# Edits to an antibody Fv against an Rrf2 family regulator

The target is an Rrf2 family transcriptional regulator from Planctomycetaceae.

Target sequence: MISQTEAYALRAMTCLAFRFPEFMTRDQLSQAADVPHAYLPKIMLELNRTGLIRSQRGQNGGYALIPTPQEISLLDVIKSVKAGSPREQYPWNAASSSEVQQLDQHLNHTFSLLETSLEQTSLADIFNISNRPSTEVPDCVQQ

Starting Fv, numbered sequentially along each chain: VH: QVQLVQSGAEVKKPGSSVKVSCKASGGSFRSQIMSWVRQAPGQGLEWMGSIRVFDGKTNYAQKFQGRVTITADESTSTAYMELSSLRSEDTAVYYCARQTPEGFGHWGQGTLVTVSS VL: DIQMTQSPSSVSASVGDRVTITCRASQGINNYLNWYQQKPGKAPKLLIYAASKLQSGVPSRFSGSGSGTDFTLTISSLQPEDFATYYCQQLESGHTFGQGTKVEIK

Here is the predicted structure of the unmutated complex.
Amino acid sequence: MISQTEAYALRAMTCLAFRFPEFMTRDQLSQAADVPHAYLPKIMLELNRTGLIRSQRGQNGGYALIPTPQEISLLDVIKSVKAGSPREQYPWNAASSSEVQQLDQHLNHTFSLLETSLEQTSLADIFNISNRPSTEVPDCVQQ
Amino acid sequence: QVQLVQSGAEVKKPGSSVKVSCKASGGSFRSQIMSWVRQAPGQGLEWMGSIRVFDGKTNYAQKFQGRVTITADESTSTAYMELSSLRSEDTAVYYCARQTPEGFGHWGQGTLVTVSS
Amino acid sequence: DIQMTQSPSSVSASVGDRVTITCRASQGINNYLNWYQQKPGKAPKLLIYAASKLQSGVPSRFSGSGSGTDFTLTISSLQPEDFATYYCQQLESGHTFGQGTKVEIK
């Protein structure tokens, strides 16, 4: 379903969304999002290339979102790391028997619903506190 | 360092369209999010919409939905804002701005569009 | 749409005065609130982001406070270069500017 790279990207972006508009250092983000320190720069490079984050060097450097959390869908994040959607990862075969074509039609519809849900869910929707019990705090915030 | 240079002033008739350009220099254009903001004479600032250059995804203010089209051309590092069905109340200075995590930190010089019959 | 209402629409003040400008959102916007300064004939300049964080290069006499729906920009000791129009901007859902507050010499 969701690849390891896509999962890491989603976790990192969620932590940045909670801290928006602040920068998080590589170490802070790696620890808060539980993403391997050595792997994080590769993920953030792809997110930077798509304009979803700004990468900044120096003492007050790190990573920050460029769009607001409301402007970034979960699907945006998944597509930015080039792993493709679940629909694109399925081996579609238009020349199959009618029974397999009916299966493929049902799967195509199901994956389309998943993509729609991911597109309609923003990073801001993850942190809508008004509907949460007071005892549930996101784990990616250490301060 | 991003610098934003806009096209020159325009005079238009009601019912026509205008297309304002914003050429970016410095940095990677592909990774930018560009917004358009207008200001009528003696009035405040009004956000019109934005574009993510990478995938062309736009976000328009409700007021301008259906009349505004924002595009970008990576080959020329230029963003465009086109406003159709012009009215006299569309007379304004039109700004492009680069969106950063802190906000709109880089602005073009502005383009005066005058709509008169 | 989220409406932003600034008050006052103008303020007449002297150098050294403390100036307070308020901005009210029609619904909660967390701390997704920026302040801009604009002088005649020029593009706006970002002063404050995230309701209270000072943009690089902005003098410390500027400060911002508030969250949710009620926000304040304060200039602790007005300087000659601070006579300008000030705008708040929400960015919770799209972008909406307040109508502006003109700070002018008494």

Every structure and outcome here is a computed view of the interface, and none is a laboratory measurement.

Round 1. Carrying VH D55->F, the binder is predicted to bind better than the starting design. The aspartate, in CDR-H2, sits close to the like charge of target D76, whereas the phenylalanine packs against target L52 and D76. Relief of repulsion and added nonpolar contact probably both contribute. Nearby, VH R52 gains a hydrogen bond to the backbone of target E71. The edited design becomes the incumbent, the best so far and the base for further edits.

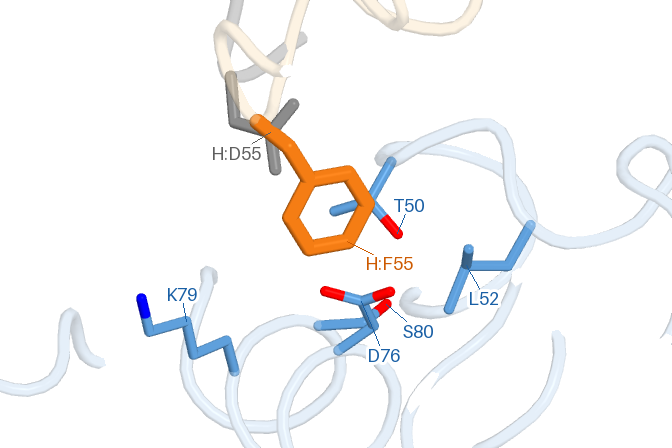
VH D55->F, with the old side chain in gray, the new one in orange, and target T50, L52, D76, K79 and S80 in blue. Throughout, dashed lines are the polar contacts of just the one model drawn; the text goes by what most predictions agree on, which may be fewer bonds.

Round 2. With VL E92->Y, the predicted affinity for the target rises. In CDR-L3, the glutamate only grazes target T68 and Q70, and the tyrosine does little more, adding a brush with target S130. These local contacts do not explain the gain. Across the interface, VH F54 picks up target R49, and VH F55 trades target L52 and D76 for K79 and S80. The edit is kept.

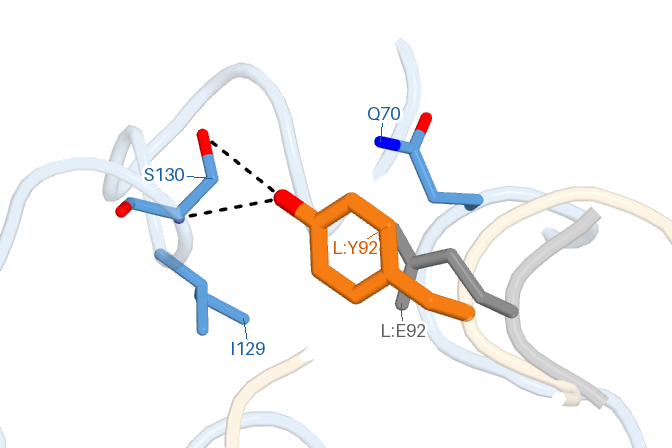
VL E92->Y beside target Q70, I129 and S130.

Round 3. On a first look, VH K57->N + VL A50->F + VL Y92->S seems to hurt predicted binding badly. In the incumbent, VH K57 forms salt bridges with target D76 and E119, VL A50 rests on target P21, and VL Y92 makes only glancing contact. The variant cannot be placed reliably on the target, so its contacts are unknown. Lost charge pairing and crowding at target P21 are plausible causes, but no single edit can be blamed. The incumbent stands.

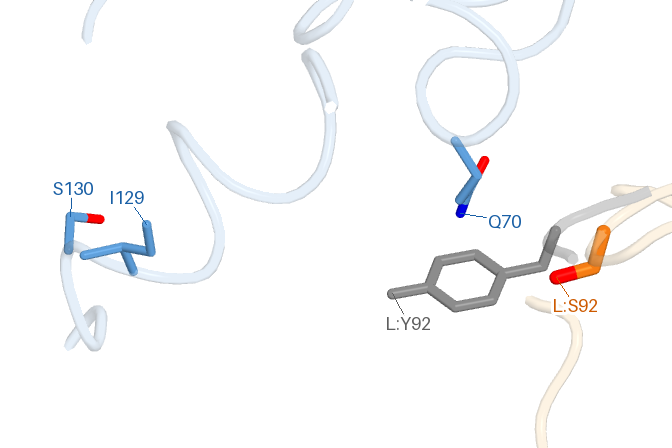
VL Y92->S with target Q70, I129 and S130.

Round 4. The computed binding outcome for VL Y32->D, measured against the incumbent's prediction, is a large loss. The CDR-L1 tyrosine lies against target F20 and P69, while the aspartate keeps only F20. An aromatic ring suits this nonpolar patch, and a short carboxylate probably covers it poorly while paying to shed its water. Packing also shifts in CDR-H2, where VH F54 loses target R49. The tyrosine stays.

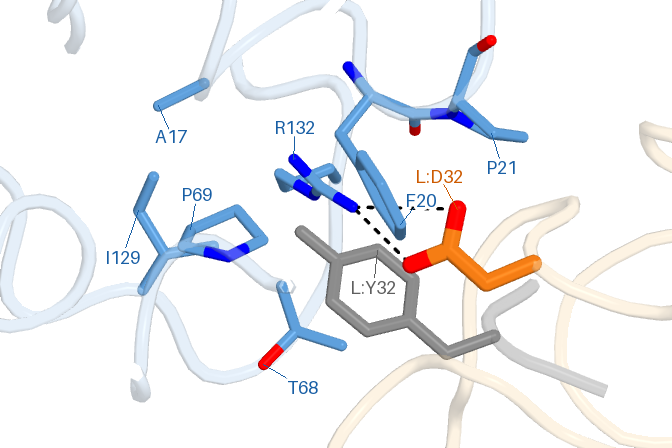
VL Y32->D among target residues including F20, P21, T68 and P69.

Round 5. Carrying VH F55->E, the binder is expected to bind worse than the incumbent. The ring's contacts with target T50, K79 and S80 disappear, and a negative charge returns to the neighborhood of target D76. Glutamate is longer than the original aspartate, but it apparently meets the same repulsion. The edit is dropped.

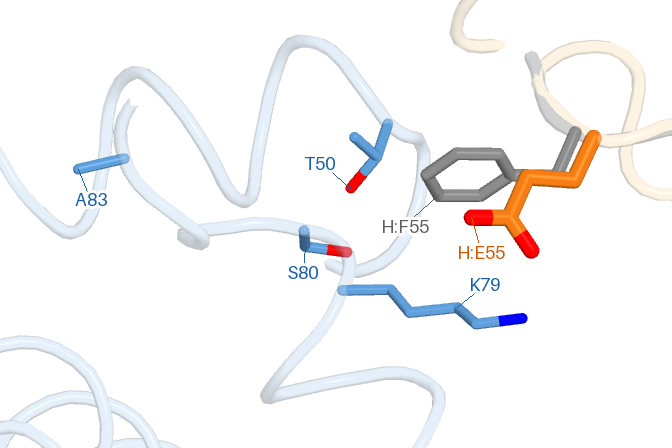
VH F55->E near target T50, K79, S80 and A83.

Round 6. With VH F55->I + VL G28->E + VL L91->Y, the modelled affinity falls sharply. VH I55 just reaches target D76 and does not reproduce the ring's packing on target T50, K79 and S80. VL position 28 has no lasting target contact before or after, and VL Y91 meets target F20 and T68 as the leucine does. The lost VH packing is the most visible change, though the added charge or the bulkier tyrosine may also matter. None of these edits is retained.

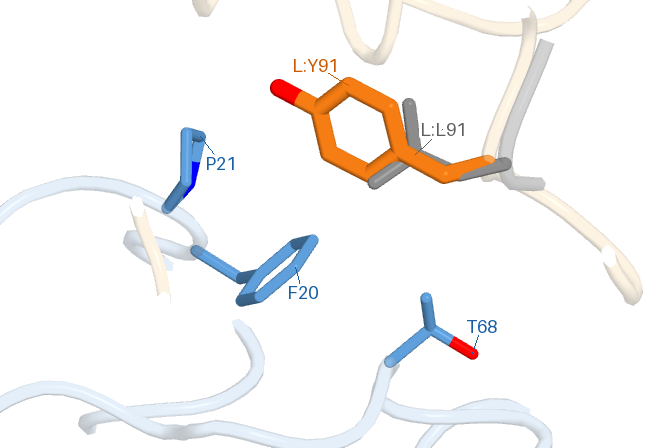
VL L91->Y next to target F20, P21 and T68.

Round 7. At first reading, VH F54->Y + VH F55->D + VL L91->D appears to do severe harm to predicted binding. In the incumbent, VH F54 contacts target R49, T50 and A83, VH F55 contacts target T50, K79 and S80, and VL L91 contacts target F20 and T68. No dependable arrangement of the complex emerges for the variant. Placing carboxylates at nonpolar packing positions is a likely cost, but the effect of each edit cannot be separated. The incumbent is unchanged.

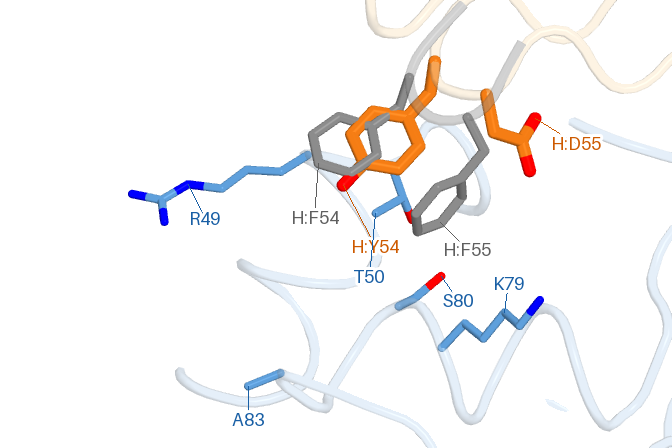
VH F54->Y + VH F55->D with target R49, T50, K79, S80 and A83.

Round 8. For VH F54->L, the predicted binding outcome relative to the incumbent is a large loss. The CDR-H2 phenylalanine sits against target R49, T50 and A83, and with leucine in its place the binder's position on the target becomes uncertain. Because the edit comes alone, it suggests that nonpolar character is not enough here. A flat ring may fit along the target arginine in a way that a branched chain cannot. VH F54 remains.

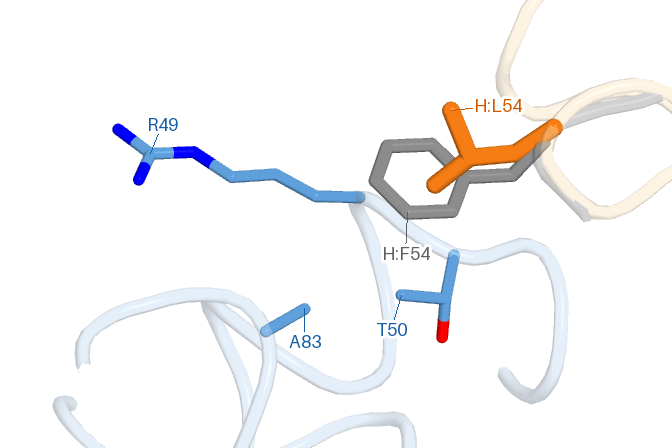
VH F54->L beside target R49, T50 and A83.

Round 9. Carrying VL A50->P, the binder is modelled as binding worse than the incumbent. Alanine and proline both touch target P21 from CDR-L2, but the neighboring framework residue VL Y49 loses its own contact with that residue. Proline restricts the backbone and may shift the start of the loop, so the cost seems to fall on a neighbor. The alanine is kept.

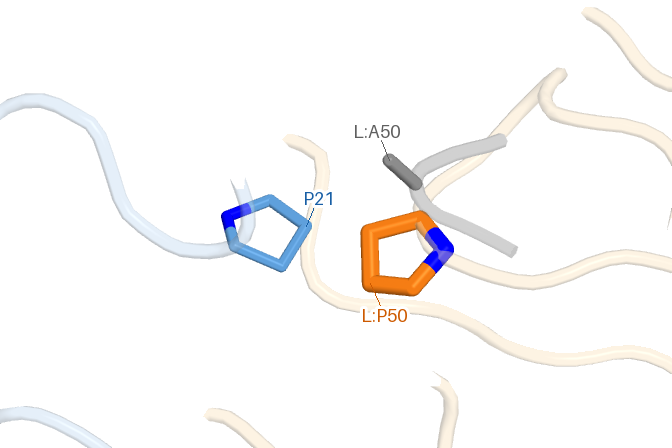
VL A50->P and target P21.

Round 10. With VH Q99->R, the computed affinity rises. The CDR-H3 glutamine hydrogen-bonds to the backbone of target I66. The arginine lies against that same residue and forms a salt bridge with target E71, which also gains a hydrogen bond from VL H95. The likely advantage is a long, positive side chain that can reach the carboxylate while staying in touch with target I66. This design becomes the incumbent.

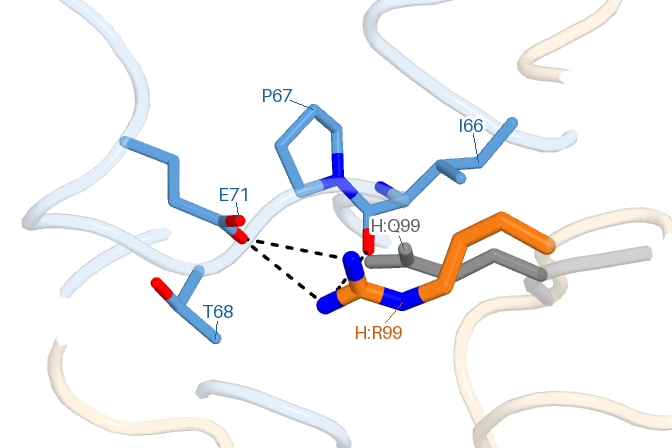
VH Q99->R with target I66, P67, T68 and E71.

Round 11. On a brief assessment, VH I33->V + VL N30->I + VL S93->N seems to help predicted binding. In CDR-H1, the smaller valine keeps target I66 and gives up P67. In CDR-L1, where the asparagine has no stable contact, VL I30 packs against target I129 and S130. VL position 93 goes from no persistent contact to a light touch on target Q70. The new CDR-L1 packing is an attractive explanation, but the gain can only be assigned to the set. All three edits are carried forward.

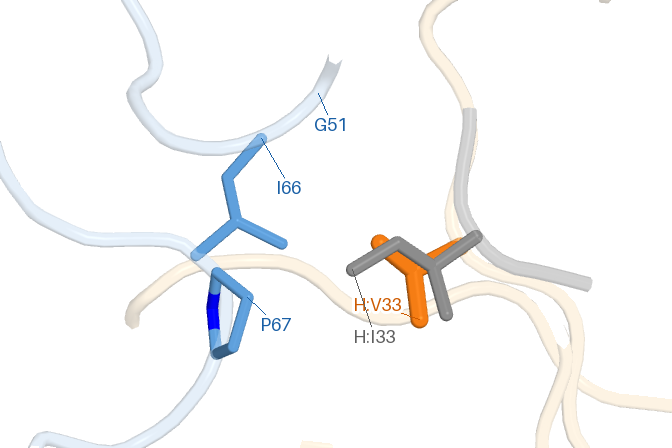
VH I33->V near target G51, I66 and P67.

Round 12. The expected binding outcome for VH F54->N, compared with the incumbent, is a loss. The phenylalanine covers target R49 and T50, while the asparagine holds only T50. This polar residue costs less than leucine does in round 8, although the incumbent has changed in between. Both results fit a preference for the ring's shape and reach more than for hydrophobicity as such. The edit is set aside.

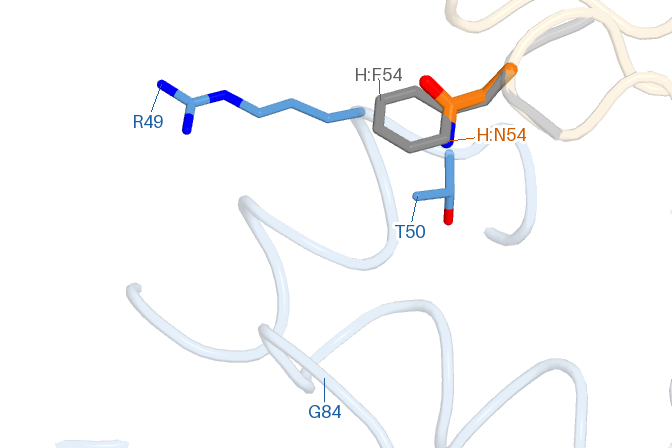
VH F54->N beside target R49, T50 and G84.

Round 13. Carrying VH F54->I + VH P101->W + VL I30->M, the binder is predicted to bind far worse than the incumbent. Before the edits, VH P101 in CDR-H3 nestles among target F23, R54, A64, L65 and I66, VH F54 meets target R49 and T50, and VL I30 meets target I129 and S130. The variant yields no trustworthy binding geometry. Tryptophan may be too large for the proline's site, but replacing VH F54 is already costly by itself in the predictions, so the cause is unresolved. The incumbent holds.

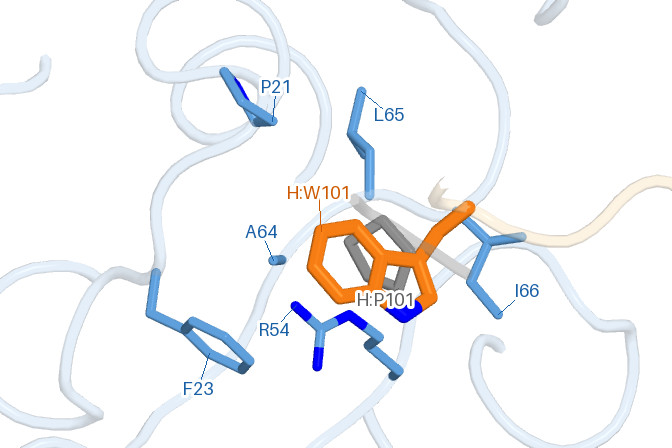
VH P101->W among target P21, F23, R54, A64, L65 and I66.

Round 14. With VH F55->D, the predicted affinity falls. Restoring the starting residue removes the packing on target T50, K79 and S80 and again sets a carboxylate near target D76. The neighbors also loosen, as VH F54 no longer packs against target R49, nor VH K57 against target D76. The preference seen in round 1 thus survives the intervening edits, and the phenylalanine stays.

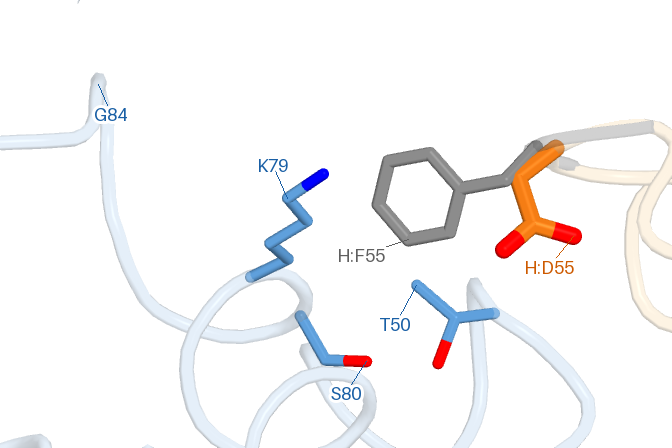
VH F55->D with target T50, K79, S80 and G84.

Round 15. On a quick reading, VH S31->Q looks about neutral for predicted binding. The CDR-H1 serine rests against target R49, and the glutamine keeps this contact while adding a hydrogen bond to the backbone of target N48. That bond may only repay the cost of ordering a longer side chain and displacing water. The incumbent keeps its serine.

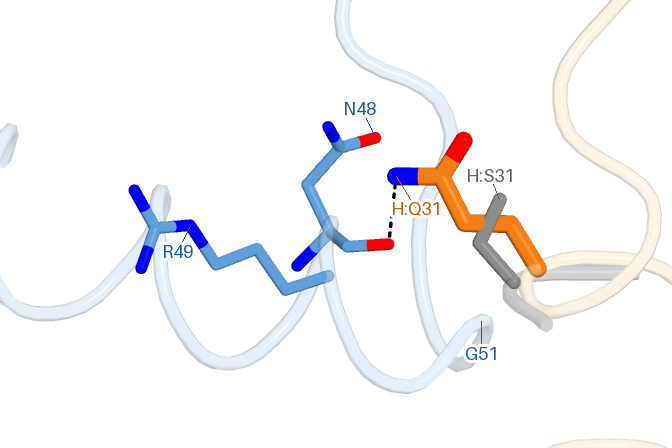
VH S31->Q near target N48, R49 and G51.

The best design overall is the incumbent from round 11, which is predicted to bind far better than the start and has a confidently modelled interface. It carries VH I33->V + VH D55->F + VH Q99->R + VL N30->I + VL E92->Y + VL S93->N.

Final Fv: VH: QVQLVQSGAEVKKPGSSVKVSCKASGGSFRSQVMSWVRQAPGQGLEWMGSIRVFFGKTNYAQKFQGRVTITADESTSTAYMELSSLRSEDTAVYYCARRTPEGFGHWGQGTLVTVSS VL: DIQMTQSPSSVSASVGDRVTITCRASQGIINYLNWYQQKPGKAPKLLIYAASKLQSGVPSRFSGSGSGTDFTLTISSLQPEDFATYYCQQLYNGHTFGQGTKVEIK

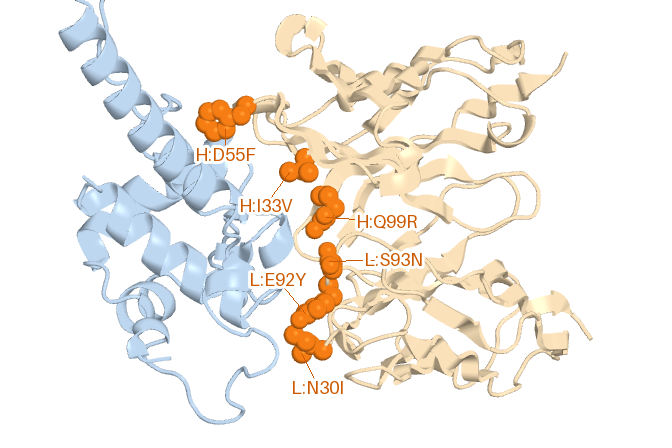
The whole final complex, with the target in pale blue, the binder in pale orange and the side chains that differ from the start as orange spheres.

Against this target, the predictions favor aromatic packing combined with complementary charge. Single edits give the clearest support to rings at VH F54, against target R49 and T50, at VH F55, against target T50, K79 and S80, and at VL Y32, against target F20 and P69. They also favor the long, positive VH R99, which in the final model pairs with target E71 and hydrogen-bonds to the backbone of target I66. VL Y92 is preferred to glutamate for reasons its contacts leave unclear.

Other positions carry the modelled interface without having been tested alone. VH R52 and K57 pair with target D76, VH K57 also reaches target E119, and VH E102 pairs with target R54. Nonpolar contact comes from the compact VH P101 around target A64 to I66, from VL L91 on target F20 and T68, and from VL I30 on target I129 and S130.

The predictions disfavor acidic side chains at VH 55, close to target D76, and aspartate at VL 32. They also argue against giving up the ring at VH 54, even for another hydrophobic residue, and against replacing the small VL A50 with proline beside target P21.